# Side-chain changes in a minibinder designed against CbiX

The target is the cobalamin biosynthesis protein CbiX from Leucothrix.

Target sequence: MKSLLLVAHGSRRESSNDAVKQLVTKLRHQLAGSGFDEITHAFLELTTPSIEDGVSILVDAGSIDIVVMPYFLAPGIHVVDDLPELIDVARTTYPSVNFTVTPHLGEVDGMVSLILQSAGATA

Starting binder sequence: SMSKAERRQMLRPAHDEARNAPGFPEDEAESLWSIMERAIDSDGRMADHYLRMAERRVADNPEARAIIQPKLDRLRAEQ

Every structure and outcome described here comes from a computed prediction of the interface, and none has been measured.

(1) The first variant changes binder Arg38 to Leu and Arg56 to Leu. Arg38, on helix 2, hydrogen-bonds to the target backbone at Phe43, Leu44 and Thr47, while Arg56, on helix 3, forms salt bridges with target Asp82 and Glu85. The pair amounts to a large downgrade in predicted binding, so the starting design remains the incumbent, the best design so far. No reliable binding pose emerges, plausibly because a leucine side chain offers neither hydrogen bonds nor positive charge.

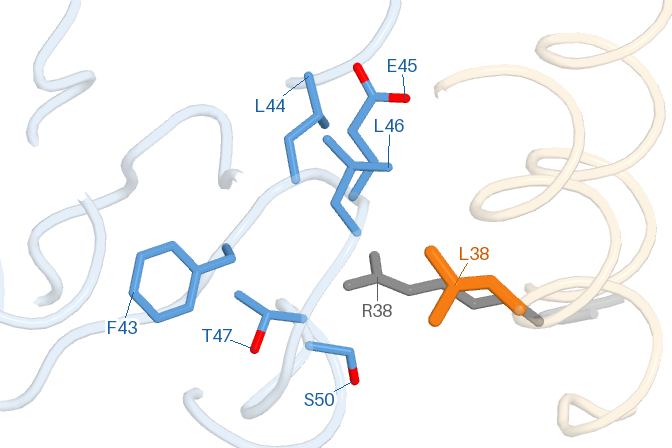
Binder Arg38 to Leu beside target Phe43 to Thr47, with the old side chain gray, the new one orange and target residues blue. Throughout, dashed lines are the polar contacts of just the one model drawn; the discussion ignores those that don't recur across predictions.

(2) This variant changes binder Ser34 to Tyr and Met53 to Leu. Ser34, on helix 2, hydrogen-bonds to the backbone of target Leu46, and Met53, on helix 3, rests against target Asp82 and Leu86. With these changes, affinity is predicted to decrease sharply. The binder cannot be placed with confidence. Tyrosine may be too bulky so near the target backbone, or branched leucine may fit less well than flexible methionine.

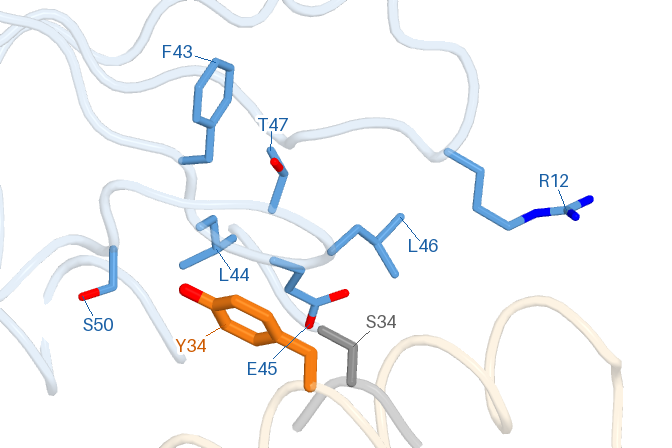
Binder Ser34 to Tyr, with target Arg12, Glu45 and Leu46.

(3) Binder Glu30 changes to Val and Tyr50 to Asn. Glu30, on helix 2, only grazes target Arg12 and Leu46, whereas Tyr50, on helix 3, hydrogen-bonds to target Glu52 and lies against Leu86. One would expect this variant to bind far more weakly than the incumbent. Its contacts are uncertain, but asparagine is probably too short to replace both the ring and the hydroxyl of tyrosine.

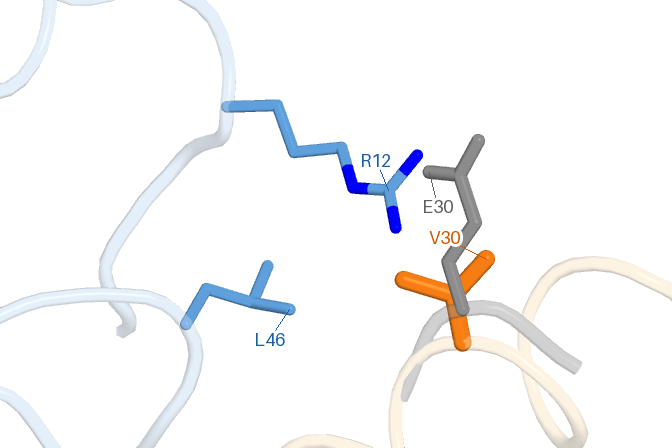
Binder Glu30 to Val, with target Arg12 and Leu46.

(4) Within helix 3, binder Met46 changes to Val and Leu51 to Ile. Met46 touches target Glu52 and Val89, and Leu51 has no persistent contact with the target. With both introduced, predicted affinity rises, and this variant becomes the incumbent. Val46 keeps the contact with target Glu52 but loses Val89, while Ile51 stays out of the interface. These contacts do not explain the gain, and neither change can be credited alone.

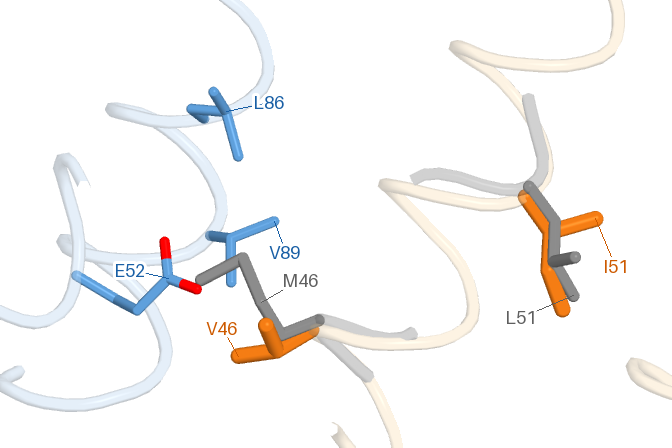
Binder Met46 to Val and Leu51 to Ile, with target Glu52, Leu86 and Val89.

(5) The next variant changes binder Ser31 to Leu and Arg57 to Glu. Ser31, on helix 2, hydrogen-bonds to target Glu45; Arg57, on helix 3, forms salt bridges with target Glu45 and Asp82 and leans on His78. Carrying these changes, the binder is predicted to attach much less firmly. It finds no dependable pose. Target Glu45 would lose both partners, and the new glutamate would probably be repelled by this acidic patch.

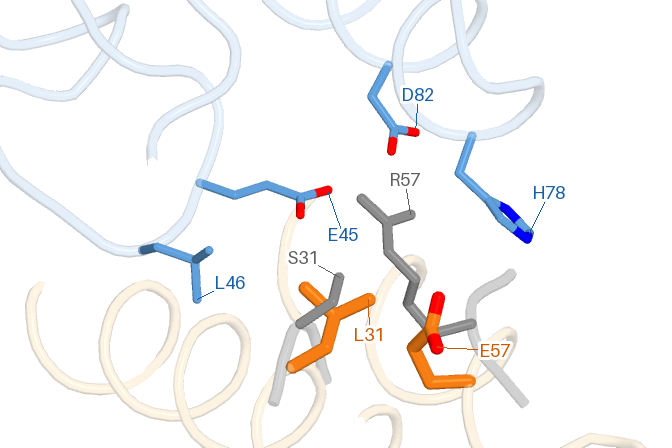
Binder Arg57 to Glu and Ser31 to Leu, with target Glu45, His78 and Asp82.

(6) Binder Glu28 changes to Lys and Arg38 to Gln. Glu28, on helix 2, hydrogen-bonds to target His78, and Arg38 holds the target backbone at Phe43, Leu44 and Thr47. The modelled complex is far less tight than the incumbent's. Its geometry is unresolved. Glutamine can donate hydrogen bonds but is shorter than arginine and neutral, and the charge reversal beside target His78 may add a separate cost.

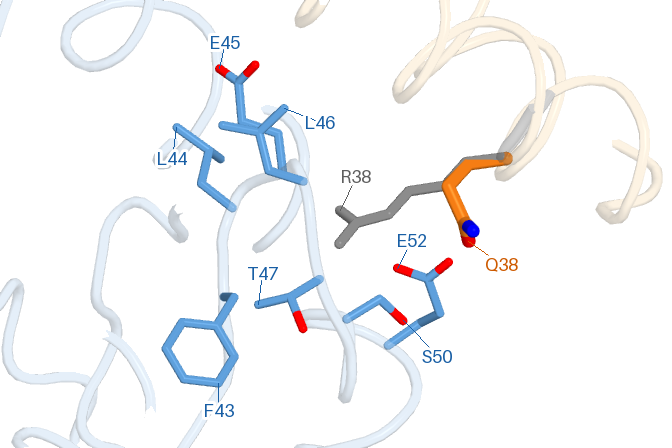
Binder Arg38 to Gln, laid onto the earlier design's pose, with target Phe43 to Thr47.

(7) Here binder Arg38 changes to Lys and Tyr50 to Leu, replacing the partners of the target's Phe43 to Thr47 segment and its Glu52, respectively. The combination is best thought of as a severe downgrade to predicted binding. No pose is trustworthy. Lysine keeps the charge but lacks arginine's flat array of hydrogen-bond donors, and leucine has no hydroxyl, so either loss could be responsible.

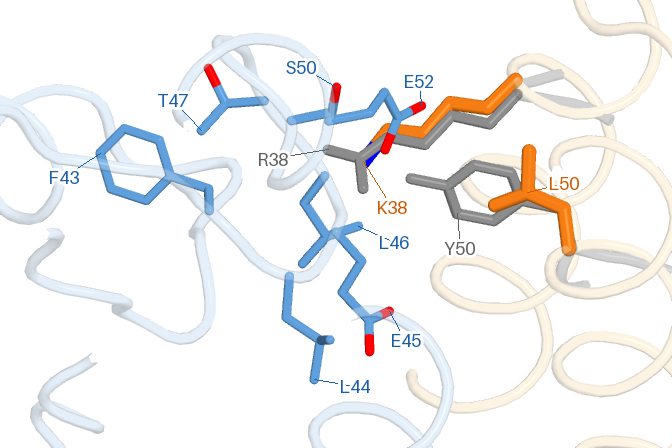
Binder Arg38 to Lys and Tyr50 to Leu, laid onto the earlier design's pose, with target Phe43 to Thr47 and Glu52.

(8) On helix 2, binder Glu30 changes to Asp and Arg38 to His. The glutamate brushes target Arg12 and Leu46, while the arginine supplements its backbone bonds by lying against target Glu45 and Ser50. Given these changes, affinity is expected to decrease greatly. The prediction settles on no clear arrangement, perhaps because histidine cannot reach the backbone groups that arginine spans.

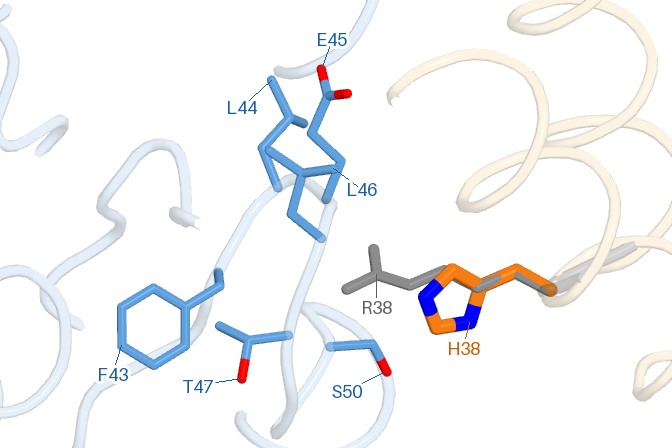
Binder Arg38 to His, laid onto the earlier design's pose, with target Phe43 to Thr47 and Ser50.

(9) This variant changes binder Ser34 to Asn and Arg57 to Gln. The serine bonds to the backbone of target Leu46, and the arginine pairs with target Glu45 and Asp82. Compared with the incumbent, one would expect much weaker binding. New contacts cannot be assigned reliably. Both replacements are polar, but glutamine cannot form salt bridges, and asparagine may crowd the space that serine occupies.

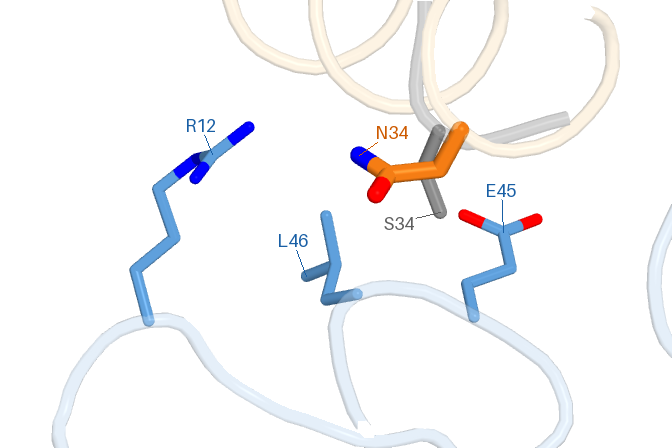
Binder Ser34 to Asn, with target Arg12, Glu45 and Leu46.

(10) Binder Val46 changes to Ile and Arg56 to Ala. Val46 sits against target Glu52, and Arg56 pairs with target Asp82 and Glu85. Once these are introduced, computed affinity falls steeply. There is no convincing pose. Removing the salt bridges seems a likelier cause than slightly enlarging the valine, although the effects are not separated.

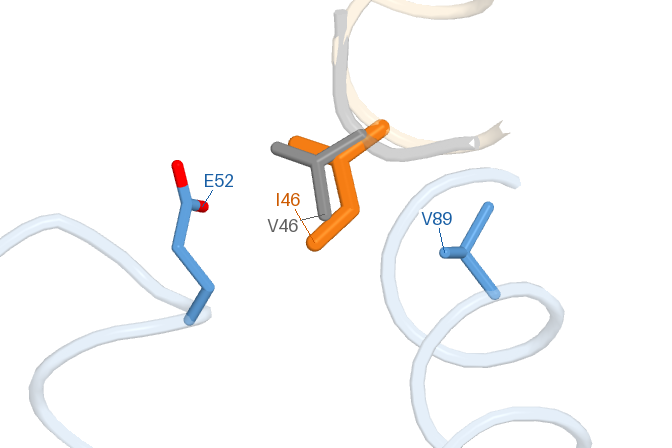
Binder Val46 to Ile, with target Glu52 and Val89.

(11) Binder Ala21 changes to Val and Tyr50 to Leu. Ala21 lies in a loop without lasting target contact, whereas Tyr50 meets target Glu52 and Leu86. Carrying this pair, the binder is expected to attach far less firmly. Its placement is uncertain. Since only the tyrosine is at the interface, the result suggests that hydrophobicity alone is insufficient there, though an effect on the loop cannot be excluded.

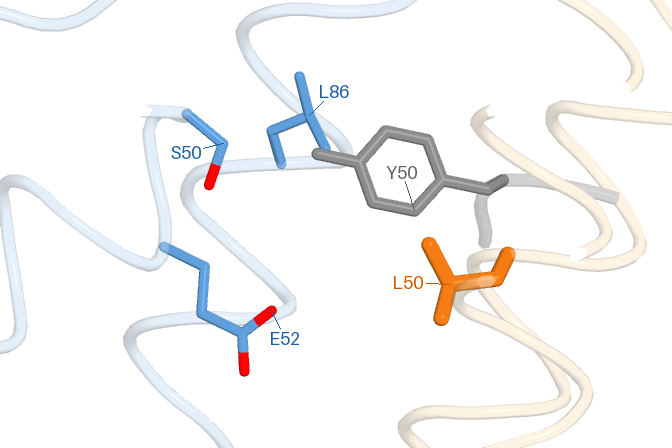
Binder Tyr50 to Leu, with target Ser50, Glu52 and Leu86.

(12) The next variant changes binder Ser34 to Val and Arg38 to His. These residues, a helical turn apart, both hydrogen-bond to the target backbone within Phe43 to Thr47. The resulting complex is predicted to hold together much less tightly than the incumbent's. No well-defined pose appears. Valine lacks a hydroxyl and histidine lacks reach, so helix 2 probably loses its grip on this segment.

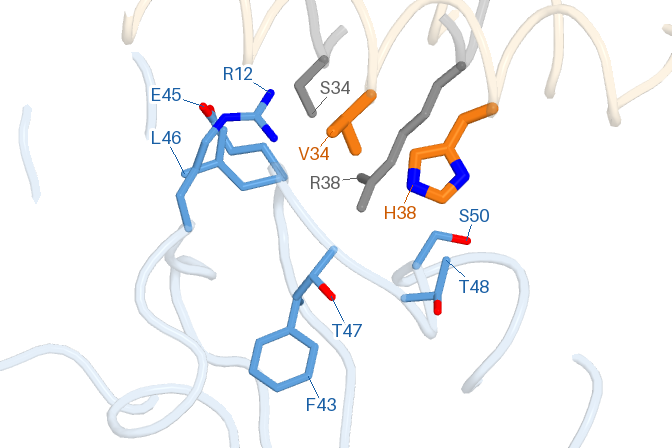
Binder Arg38 to His and Ser34 to Val, with target Phe43, Glu45, Leu46 and Thr47.

(13) On helix 2, binder Ser31 changes to Val and Ile35 to Thr. Ser31 hydrogen-bonds to target Glu45, which Ile35 only skims. Together they represent a downgrade to predicted binding, and the incumbent stands. Val31 makes only glancing contact with target Glu45 and Leu46, and Thr35 has no stable partner. Binder Glu28 loses its hydrogen bond to target His78, binder Arg57 its packing there, and binder His49 its contact with target Val89. A new salt bridge from binder Glu30 to target Arg12 apparently does not compensate.

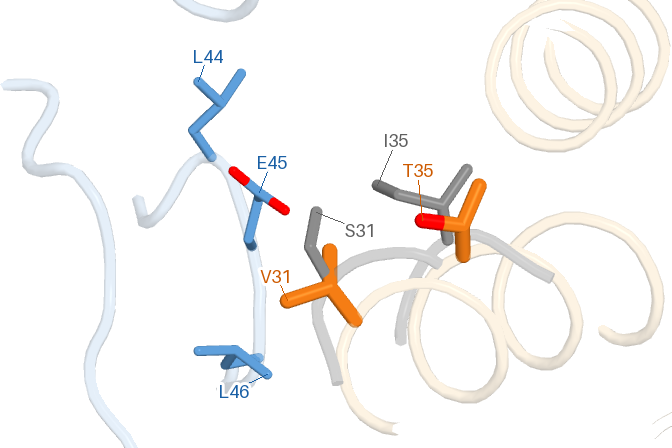
Binder Ser31 to Val and Ile35 to Thr, with target Leu44, Glu45 and Leu46.

(14) Binder Arg38 changes to Leu and Arg56 to His. The former bonds to the target backbone around Leu44, and the latter bridges target Asp82 and Glu85. In this case, affinity is predicted to decrease by a wide margin. The binder has no assured position. Leucine cannot replace the hydrogen bonds, and histidine, mostly uncharged at neutral pH, is probably a poor partner for the acids.

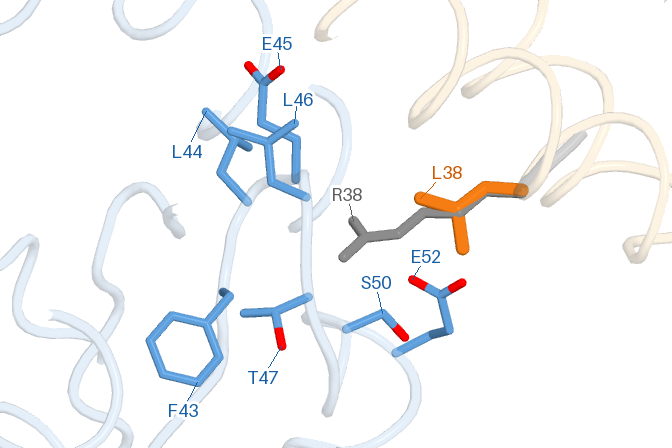
Binder Arg38 to Leu, laid onto the earlier design's pose, with target Phe43 to Thr47.

(15) This variant changes binder Glu30 to Arg and Arg56 to Ile. Glu30 lightly touches target Arg12 and Leu46, while Arg56 pairs with target Asp82 and Glu85. One would expect it to bind far more weakly than the incumbent. No credible pose is found. Isoleucine forfeits the salt bridges, and the new arginine may be repelled by target Arg12.

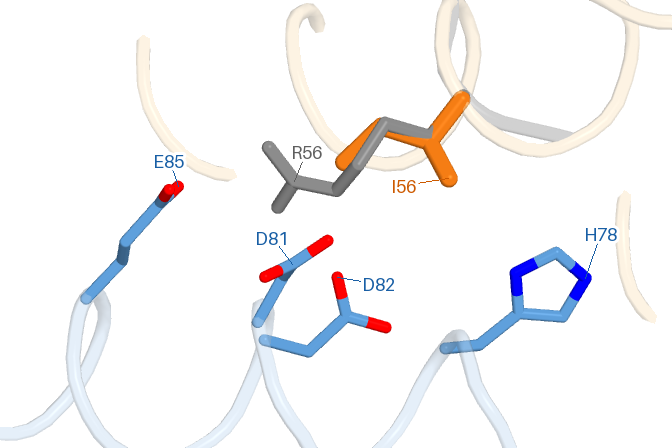
Binder Arg56 to Ile, laid onto the earlier design's pose, with target Asp81, Asp82 and Glu85.

(16) Binder Ala5 changes to Glu and His49 to Gln. Ala5, on helix 1, has no regular target contact; His49, on helix 3, lies against target Glu85, Leu86 and Val89. With these introduced, predicted affinity rises markedly, and the variant becomes the incumbent. Gln49 preserves the packing and adds a hydrogen bond to target Glu85, while Glu5 remains outside the interface. The flexible amide is a plausible source of the gain, but a contribution from Glu5 is not ruled out.

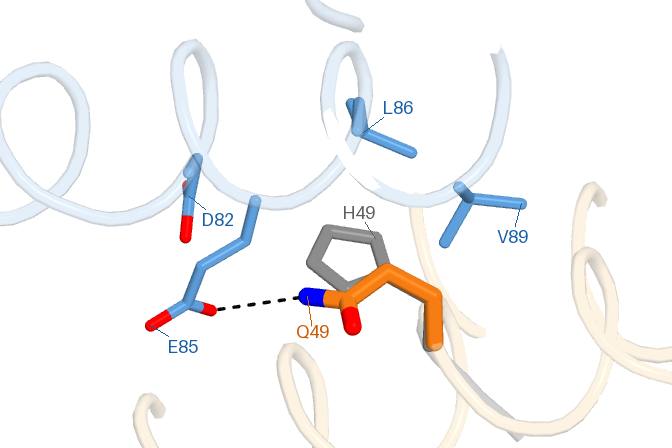
Binder His49 to Gln, with target Glu85, Leu86 and Val89.

(17) Binder Arg38 changes to Ile and Arg56 to Glu. In the incumbent, these arginines still engage the target backbone around Leu44 and target Asp82 and Glu85, respectively. Carrying both changes, the binder is modelled as attaching far less firmly. It adopts a different pose, with Ile38 against target His41 and Pro49 and Glu56 lacking a consistent partner. Lost hydrogen bonds and charge repulsion probably disfavor the original arrangement.

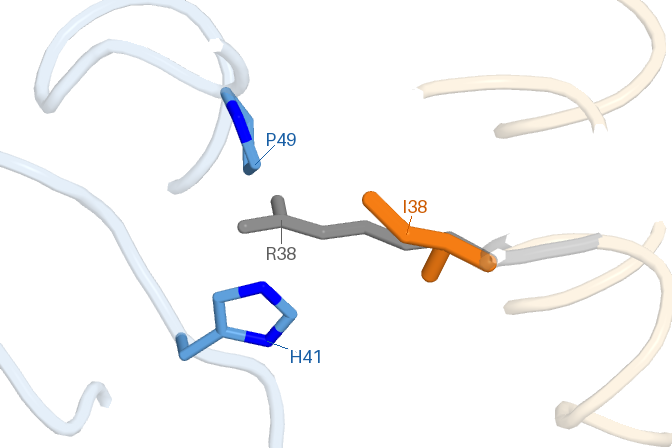
Binder Arg38 to Ile, with the old binder laid onto the new pose beside target His41 and Pro49.

The best design overall is variant 16, which carries Ala5 to Glu, Met46 to Val, His49 to Gln and Leu51 to Ile. Its interface is confidently modelled, and it is predicted to bind far better than the starting design.

Final binder sequence: SMSKEERRQMLRPAHDEARNAPGFPEDEAESLWSIMERAIDSDGRVADQYIRMAERRVADNPEARAIIQPKLDRLRAEQ

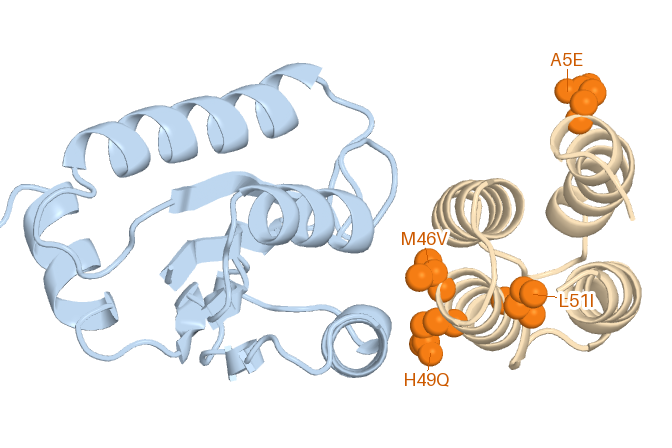
The final complex, with the target pale blue, the binder pale orange and side chains that differ from the start as orange spheres.

The predictions favor a binder that offers hydrogen bonds to the target's exposed backbone and positive charge to its acidic surface. On binder helix 2, this means long, donor-rich Arg38 for the backbone of target Phe43, Leu44 and Thr47, small hydroxyl-bearing Ser31 and Ser34 for target Glu45 and Leu46, and Glu28 for target His78. On helix 3, Arg56 and Arg57 complement target Glu45, Asp82 and Glu85.

Around target Leu86, the favored side chains combine packing with polar contacts. Binder Tyr50 bonds to target Glu52 and binder Gln49 to target Glu85, while flexible Met53, compact Val46 and Arg45 rest against target Leu86, Glu52 and Thr92, respectively.

The predictions disfavor variants that shorten, neutralize or reverse the charge of binder Arg38, Arg56 or Arg57, enlarge either interface serine, or remove the ring and hydroxyl of Tyr50. Because every variant combines two changes, each preference for a single position remains an inference.